# Editing a nanobody against an HTH cro/C1-type domain-containing protein

The target is an HTH cro/C1-type domain-containing protein: MSTHPFRIIKPEAGGVGLKTRKLELGTKNLVGARVTQARLARGMKQIELLAQLQLSGVDLSVPALSLLEGQKRPVTDKELCALADALHVSVDWLLGR

The starting nanobody, numbered sequentially along its chain: QVQLQESGGGLVQPGGSLRLSCAASGDIPDTAIVGWYRQAPGHQRELVAVKLKSGRTLYTESVKGRFTISRDNARKMVYLQMNSLKPEDTAVYYCNAQYRRGGTISGPKYDYWGQGTQVTVSS

In silico complex, binder last:
């Protein structure tokens, strides 16, 4: 079950008048929204997830993880497995199965 | 068995500096990911700084430009230099080391934490 509001982390309001809005998810991967959900459920910042991914041999930049979570870049099978391990969820769960 | 021991915490005025040290009592491979986390009362523990096995360093946004993580593998030490301290930096700071046995991606994963050292920034 996990009905979850679909939310990209908004930037902090900095008094610059930037509009904050929910960005639309892309279609380049199947897992990004669930990656965000699982990461936030564990109280993890993206940099913490990046550190965990490197233990499994996956080295992403901060922008690359943001694109992945936004479903705006493909996810490799090695990345998928590392994400599941780092977030303590199954690959099937990440895929929505 | 690896044990981590933090030191260098204390009371400091806003704008001041502290250097935290973390001594390891066993062999931690050079490929280990080392980092500093902090936890303020009523808050979740958060990553402050991490040094990845590639050598790349990552910082939480609120400390960028003020904090520097470094590592001395020969002395088995990890450091956090904290400059321009703010009251918002008040927390217990924990040293962490994570690695896979043998340095391979297929080996068992180890995750070691220190006991924590208190940092208090107040006027």
């Amino acid at each position: 079950m996990s009905t979850h509001p679909f939310r990209i982390i908004k930037p902090e309001a900095g008094g610059v008048g930037l509009k904050t809005r929910k960005l639309e998810l892309g279609t380049k991967n199947l897992v990004g929204a669930r990656v965000t959900q699982a990461r936030l459920a564990r109280g993890m910042k993206q940099i913490e997830l990046l550190a965990q991914l490197q233990l499994s041999g996956v080295d992403l930049s901060v922008p690359a993880l943001s694109l992945l979570e936004g479903q705006k870049r493909p996810v490799t099978d090695k990345e998928l497995c590392a994400l599941a391990d780092a977030l303590h969820v199954s690959v099937d769960w990440l895929l929505g199965r | 068995q690896v044990q981590l021991q933090e030191s260098g915490g204390g009371l400091v005025q806003p704008g001041g500096s502290l250097r935290l040290s973390c001594a390891a009592s066993g062999d931690i491979p050079d490929t280990a990911i080392v980092g500093w986390y902090r936890q303020a009362p009523g808050h979740q523990r958060e990553l402050v700084a991490v040094k990845l096995k590639s050598g790349r360093t990552l910082y939480t946004e609120s400390v960028k430009g003020r904090f520097t993580i470094s590592r001395d593998n020969a002395r088995k030490m990890v450091y956090l230099q904290m400059n321009s301290l703010k009251p918002e930096d008040t927390a217990v700071y924990y040293c962490n080391a994570q690695y896979r046995r043998g340095g391979t991606i297929s080996g068992p994963k180890y995750d070691y934490w220190g006991q924590g050292t208190q940092v208090t920034v107040s006027s």

All structures and outcomes here are computed predictions, and none has been checked by experiment.

## K53R+T104S

In the K53R+T104S mutant, predicted recognition of the target is better. Like the lysine it replaces, Arg53 in CDR2 rests against target Gln54 and hydrogen-bonds to it through the binder's main chain, although a bond to the target backbone is lost. In CDR3, Ser104 grazes target Leu55, where threonine made no stable contact, and binder Ile105 gains contact with target Gly57. This comparison cannot separate the edits, and both enter the working design.

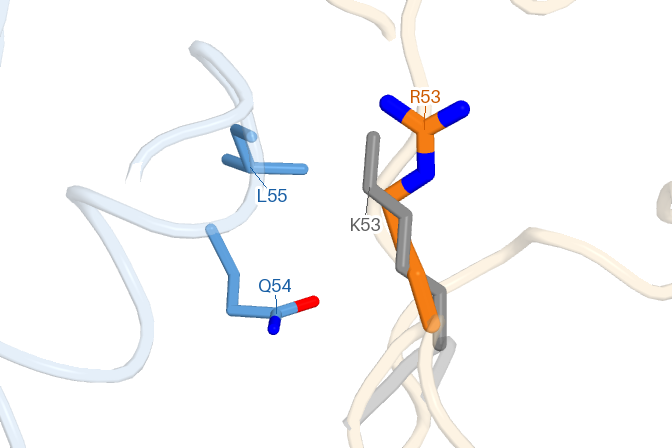
K53R beside target Gln54 and Leu55, with the old side chain gray, the new one orange and target residues blue. Dashes in these pictures mark polar contacts in a single prediction; the description keeps to bonds found in a majority of the models.

## R56V+Q98T

Incorporating R56V+Q98T is predicted to reduce affinity sharply. Arg56 in CDR2 forms a salt bridge with target Asp59 and a hydrogen bond to the backbone of target Leu60, while Gln98 in CDR3 bonds to target Gln52 and lies against target Leu55. The short, branched replacements probably cannot span those distances, but the mutant cannot be placed reliably on the target, so its contacts are unknown.

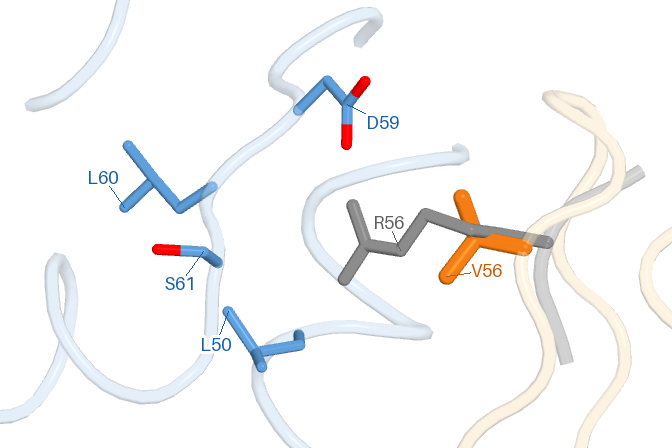
R56V with target Leu50, Asp59, Leu60 and Ser61.

## L52T

L52T is expected to weaken binding. Leu52 in CDR2 covers target Ala51 and Gln54, whereas the smaller, more polar threonine reaches only the glutamine. Nearby, binder Ser54 gains a hydrogen bond to target Asp59, but binder Arg53 loses its packing and Arg56 its backbone partner, which suggests that leucine helps seat the whole loop.

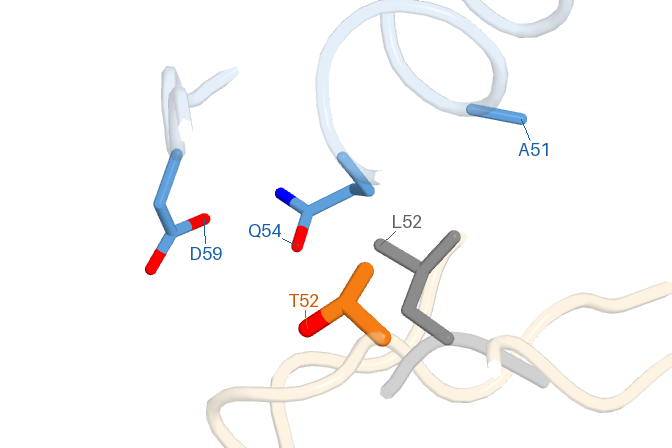
L52T with target Ala51, Gln54 and Asp59.

## L52N+Q98W

Set against the working design, L52N+Q98W is predicted to underperform by a wide margin, and no dependable bound arrangement emerges. Asparagine puts a polar amide where leucine met the methyl group of target Ala51, and tryptophan may crowd the space that glutamine occupied beside target Gln52 and Leu55. Either or both could be responsible.

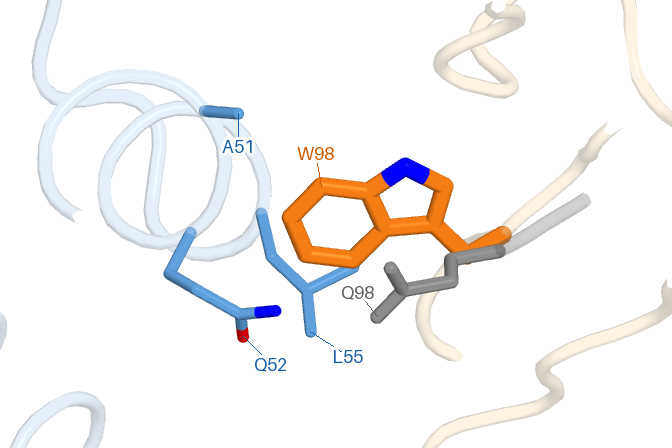
Q98W with target Ala51, Gln52 and Leu55.

## L52F

The thing to know about L52F is that it greatly weakens the modelled interaction. The ring keeps leucine's contacts with target Ala51 and Gln54 and even adds target Leu50, but binder Arg53 loses its main-chain hydrogen bond to target Gln54. The extra bulk probably displaces the loop, so being hydrophobic does not seem enough here.

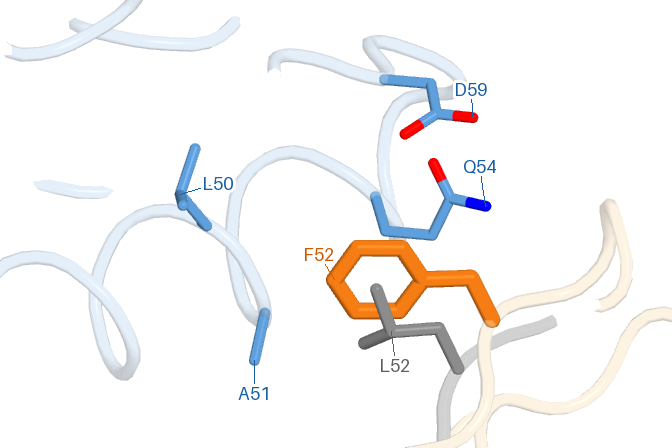
L52F among target Leu50, Ala51, Gln54 and Asp59.

## R100I+S104T

In the R100I+S104T mutant, computed recognition of the target is poorer. Arg100 in CDR3 hydrogen-bonds to the backbone of target Leu55 and to target Ser56. Isoleucine has no side-chain donor and simply leans on that leucine, while the restored Thr104 loses serine's light touch on it. The missing hydrogen bonds are a plausible cause, though neither edit is isolated.

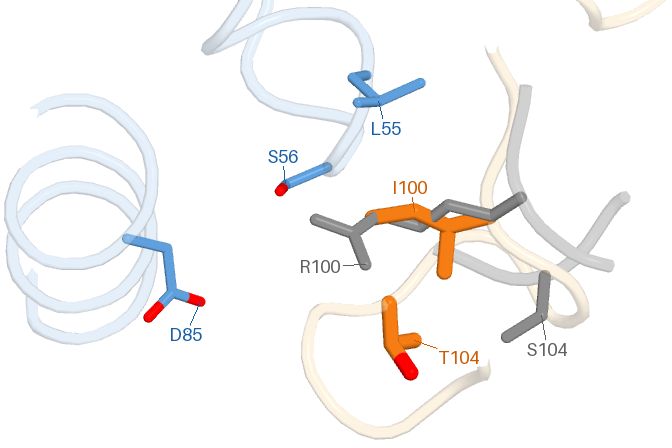
R100I+S104T with target Leu55, Ser56 and Asp85.

## S54T

Incorporating S54T is predicted to boost affinity. Ser54 in CDR2 only brushes target Gln54 and Asp59, whereas Thr54 makes a main-chain hydrogen bond to target Gln54. Because the bond comes from the backbone, the branched side chain may help by steadying the loop. Binder Lys109 loses a hydrogen bond to target Gln52, an apparently affordable cost, and S54T joins the working design.

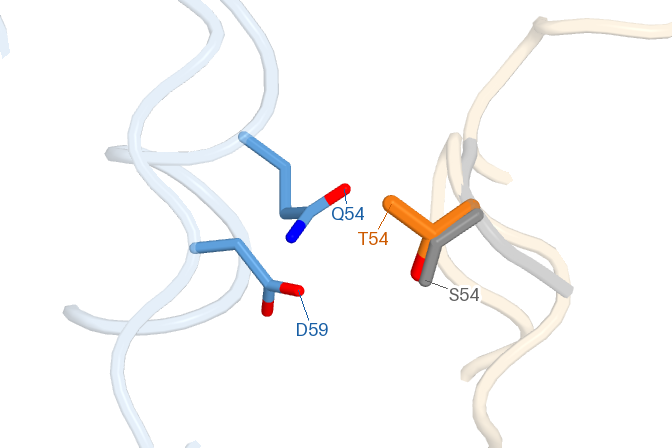
S54T near target Gln54 and Asp59, with the old binder laid onto the new pose.

## R53N

R53N is expected to weaken binding. Asn53 still touches and hydrogen-bonds to target Gln54, but the main-chain bond seen with arginine is gone, as is the contact between binder Ile105 and target Gly57. Binder Lys109 regains its bond to target Gln52, seemingly without making up the difference.

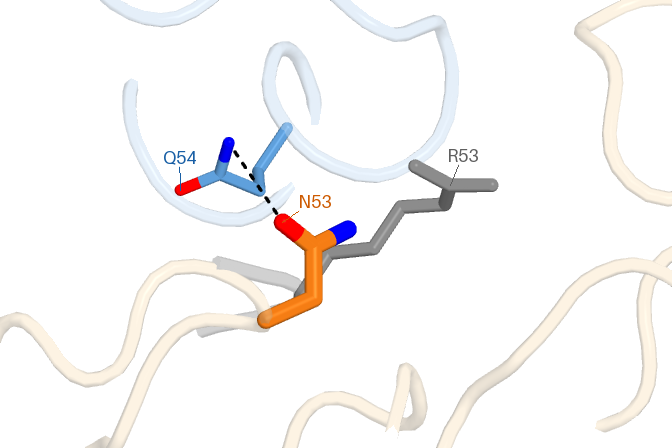
R53N beside target Gln54.

## Q98F+Y110I

Compared with the working design, Q98F+Y110I comes out about level in the predictions. Phe98 trades glutamine's hydrogen bond for broader packing across target Ala51, Gln52 and Leu55, while CDR3 position 110 has no lasting contact before or after. The bond therefore looks replaceable by nonpolar surface. Binder Ile105 also leaves target Gly57, so losing that contact does not always bring a setback. Neither edit is kept.

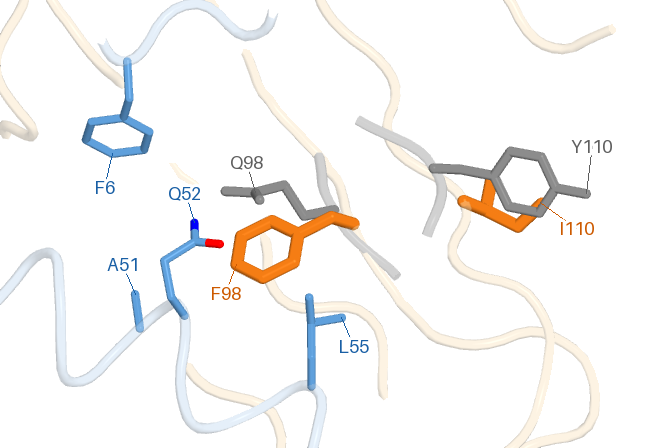
Q98F+Y110I with target Phe6, Ala51, Gln52 and Leu55.

## Y59F+R100T

The main point about Y59F+R100T is that it weakens the predicted interaction. CDR2 position 59 skims target Ile47 with or without its hydroxyl. Thr100, however, loses arginine's hydrogen bond to the backbone of target Leu55 and hardly reaches that residue, and binder Lys109 slips off it too. As with the isoleucine mutant, suspicion falls on the loss of a long donor at position 100.

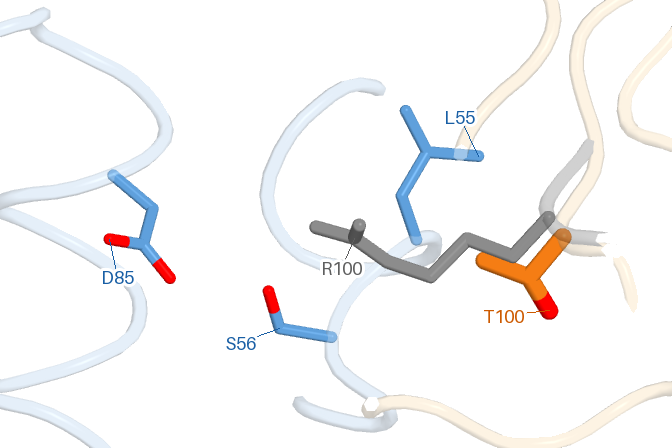
R100T with target Leu55, Ser56 and Asp85.

## R53K

In the R53K mutant, predicted recognition of the target is poorer. The original lysine keeps the positive charge and bonds to the backbone of target Gln54, but here it lacks the bond that Arg53 makes through its own main chain. Since binder Ser104 stays in place, this reversion shows that arginine itself contributes in the working design, apparently through more than charge.

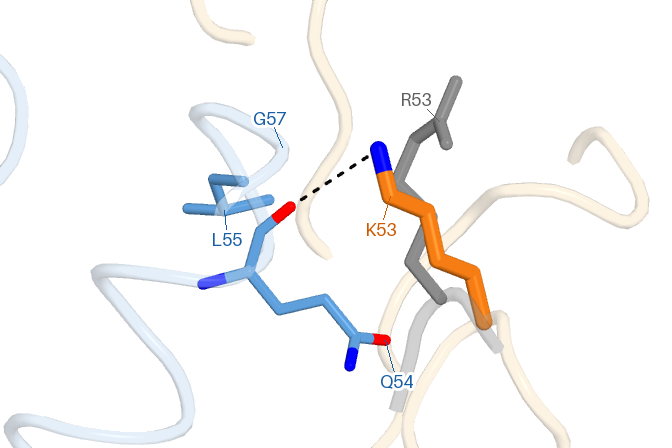
R53K with target Gln54, Leu55 and Gly57.

## R56L+Y112F

Incorporating R56L+Y112F is predicted to cut affinity severely. Leucine can form neither the salt bridge to target Asp59 nor the hydrogen bond to the backbone of target Leu60, and it finds no stable contact in exchange. CDR3 position 112 stays off the target in both forms, so losing Arg56 is the likelier cause.

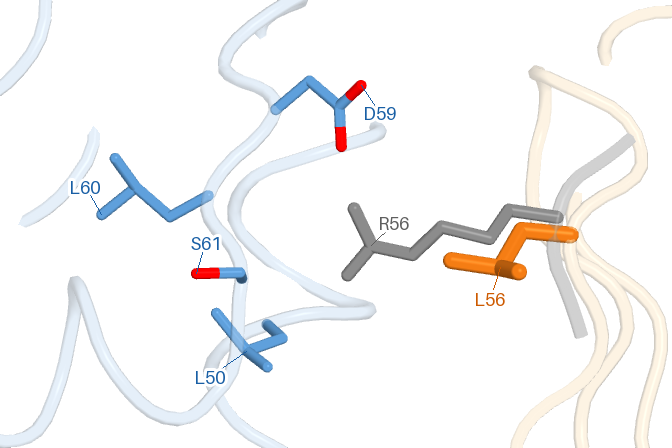
R56L with target Leu50, Asp59, Leu60 and Ser61.

## R56K+S104Y

R56K+S104Y is expected to weaken binding. Although still positive, Lys56 loses both of arginine's polar contacts and only grazes target Ser61. The broad guanidinium group seems better suited to engaging a carboxylate and a backbone carbonyl together. Tyr104, which loses touch with target Leu55, may share the blame, and a new salt bridge from binder Arg100 to target Asp85 does not rescue the mutant.

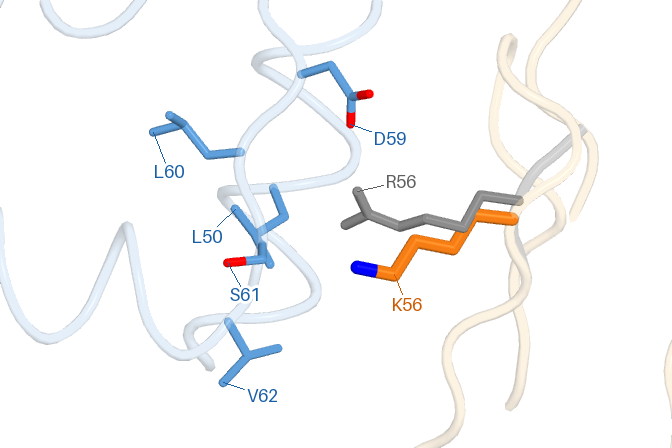
R56K with target Asp59, Leu60, Ser61 and their neighbors.

## L52N+Y99F

Next to the working design, L52N+Y99F is predicted to fall far short. Asn52 retains contact with target Gln54 but loses target Ala51, the nanobody shifts, and binder Arg53 lets go of target Gln54. CDR3 position 99 has the same marginal contact with target Leu55 either way, which points to position 52 as the more probable source of trouble.

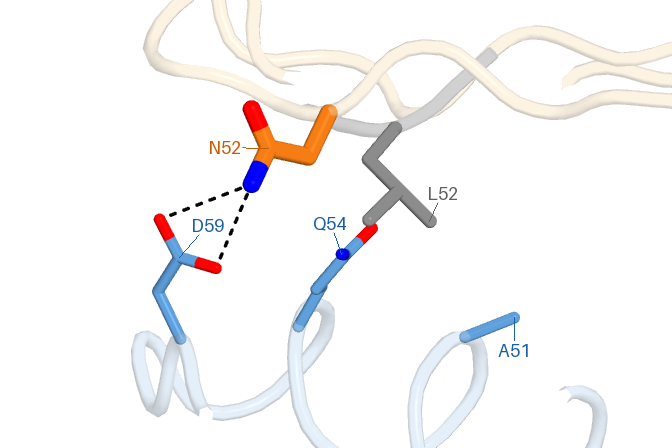
L52N with target Ala51, Gln54 and Asp59.

## R101E

The thing to know about R101E is that it leaves the modelled interaction essentially alone. Neither side chain at this CDR3 position engages the target steadily, which probably explains why a charge reversal is tolerated right beside binder Arg100. The working design keeps Arg101.

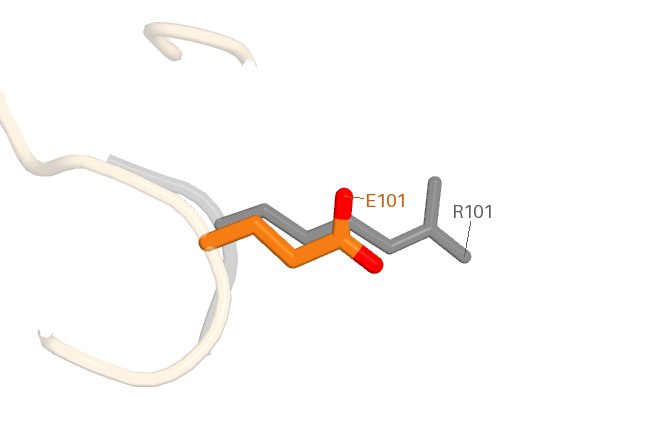
R101E, with no target residue close enough to be drawn.

## R53T+S104W

In the R53T+S104W mutant, computed recognition of the target is poorer. Thr53 hydrogen-bonds to target Gln54 but lacks arginine's packing and main-chain bond, in keeping with the earlier losses at this position. Trp104, for all its surface, gives up serine's faint contact with target Leu55 and finds no other, so it may also contribute.

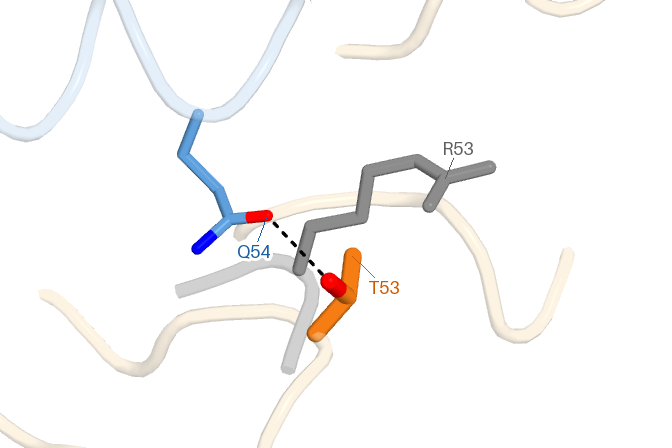
R53T beside target Gln54.

## Y59V+D111L

Incorporating Y59V+D111L is not predicted to alter affinity appreciably. Val59 brushes target Ile47 as tyrosine did, and Leu111 in CDR3 gives up only a glancing contact with target His4. Framework hydrogen bonds to target Lys45 and Glu48 disappear while binder Arg100 gains a salt bridge to target Asp85, changes that may offset each other. The edits are not carried forward.

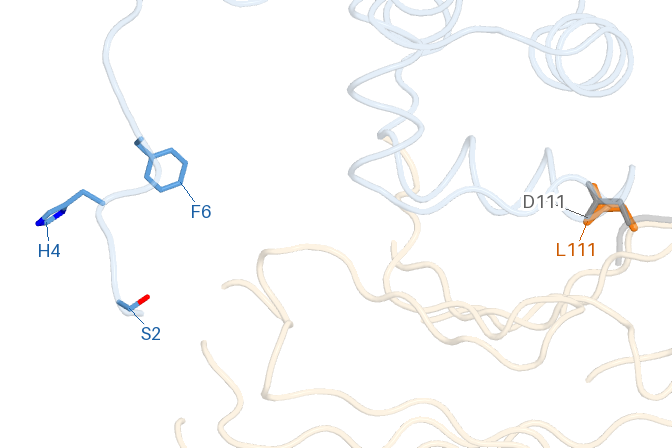
D111L near target Ser2, His4 and Phe6.

## T31N+Q98M

T31N+Q98M is expected to improve binding. Met98 gives up the hydrogen bond to target Gln52 and instead lies across target Ala51, Gln52 and Leu55. Phenylalanine reached the same residues without a net gain, so a flexible chain may fit this helical surface better. Position 31 in CDR1 makes no stable contact in either form, though an indirect contribution cannot be excluded. Both edits enter the working design.

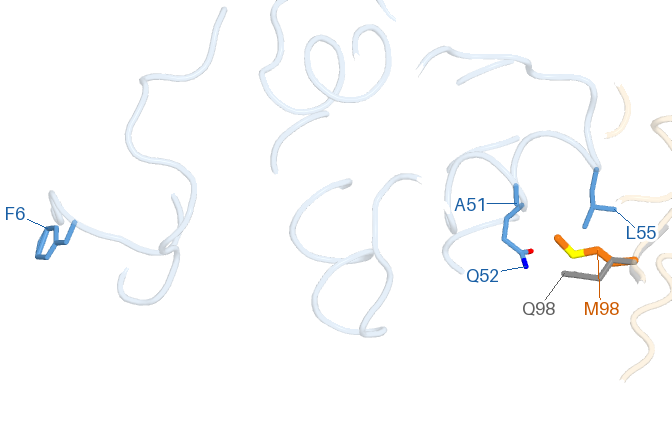
Q98M with target Phe6, Ala51, Gln52 and Leu55.

## R53F+S104L

Against the working design, R53F+S104L is predicted to underperform badly. Phe53 preserves arginine's main-chain bond and packing with target Gln54, and Leu104 lightly touches target Gly57 as well as Leu55. Binder Thr54 and Ile105 lose contact with target Asp59 and Gly57, respectively, but these modest changes do not readily explain so large a drop.

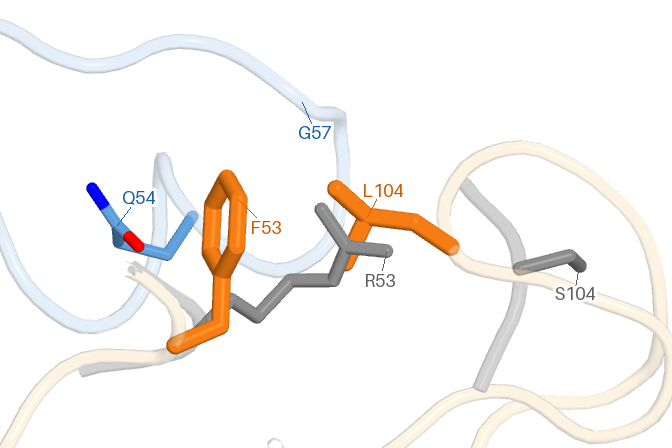
R53F+S104L with target Gln54 and Gly57.

## T31N+K53R+S54T+Q98M+T104S

The best design overall carries these edits, has a confidently modelled interface and is predicted to be far better than the starting nanobody.

Its sequence: QVQLQESGGGLVQPGGSLRLSCAASGDIPDNAIVGWYRQAPGHQRELVAVKLRTGRTLYTESVKGRFTISRDNARKMVYLQMNSLKPEDTAVYYCNAMYRRGGSISGPKYDYWGQGTQVTVSS

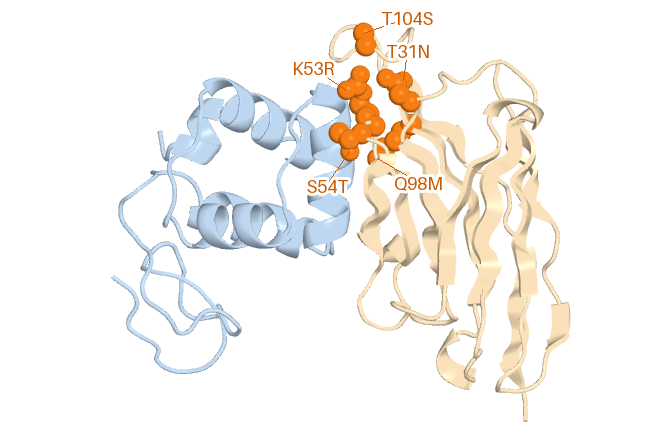
The final complex, with the target pale blue, the binder pale orange and side chains that differ from the start as orange spheres.

## What this target wants from a binder

The predictions favor a nonpolar surface against the target helix bearing Ile47, Leu50, Ala51 and Leu55, supplied by binder Ile33, Leu47, Val50, Leu52, Leu58 and Met98. Binder position 52 does best with leucine, and both smaller polar side chains and an aromatic ring should be avoided. Position 98 appears to suit a flexible hydrophobic residue, although methionine is tested only alongside T31N.

Around that patch, they favor arginine at binder position 53 against target Gln54, at 56 for target Asp59 and the Leu60 backbone, and at 100 for the backbone of target Leu55, with threonine at binder position 54. Every mutant that removes one of these arginines fares worse, even with lysine at 53 or 56, though only position 53 is tested alone. Peripheral binder positions such as 59, 101, 110 and 111 look more tolerant but show no gain. Above all, the predictions argue against disturbing the fit of CDR2 around target Gln54 and Asp59.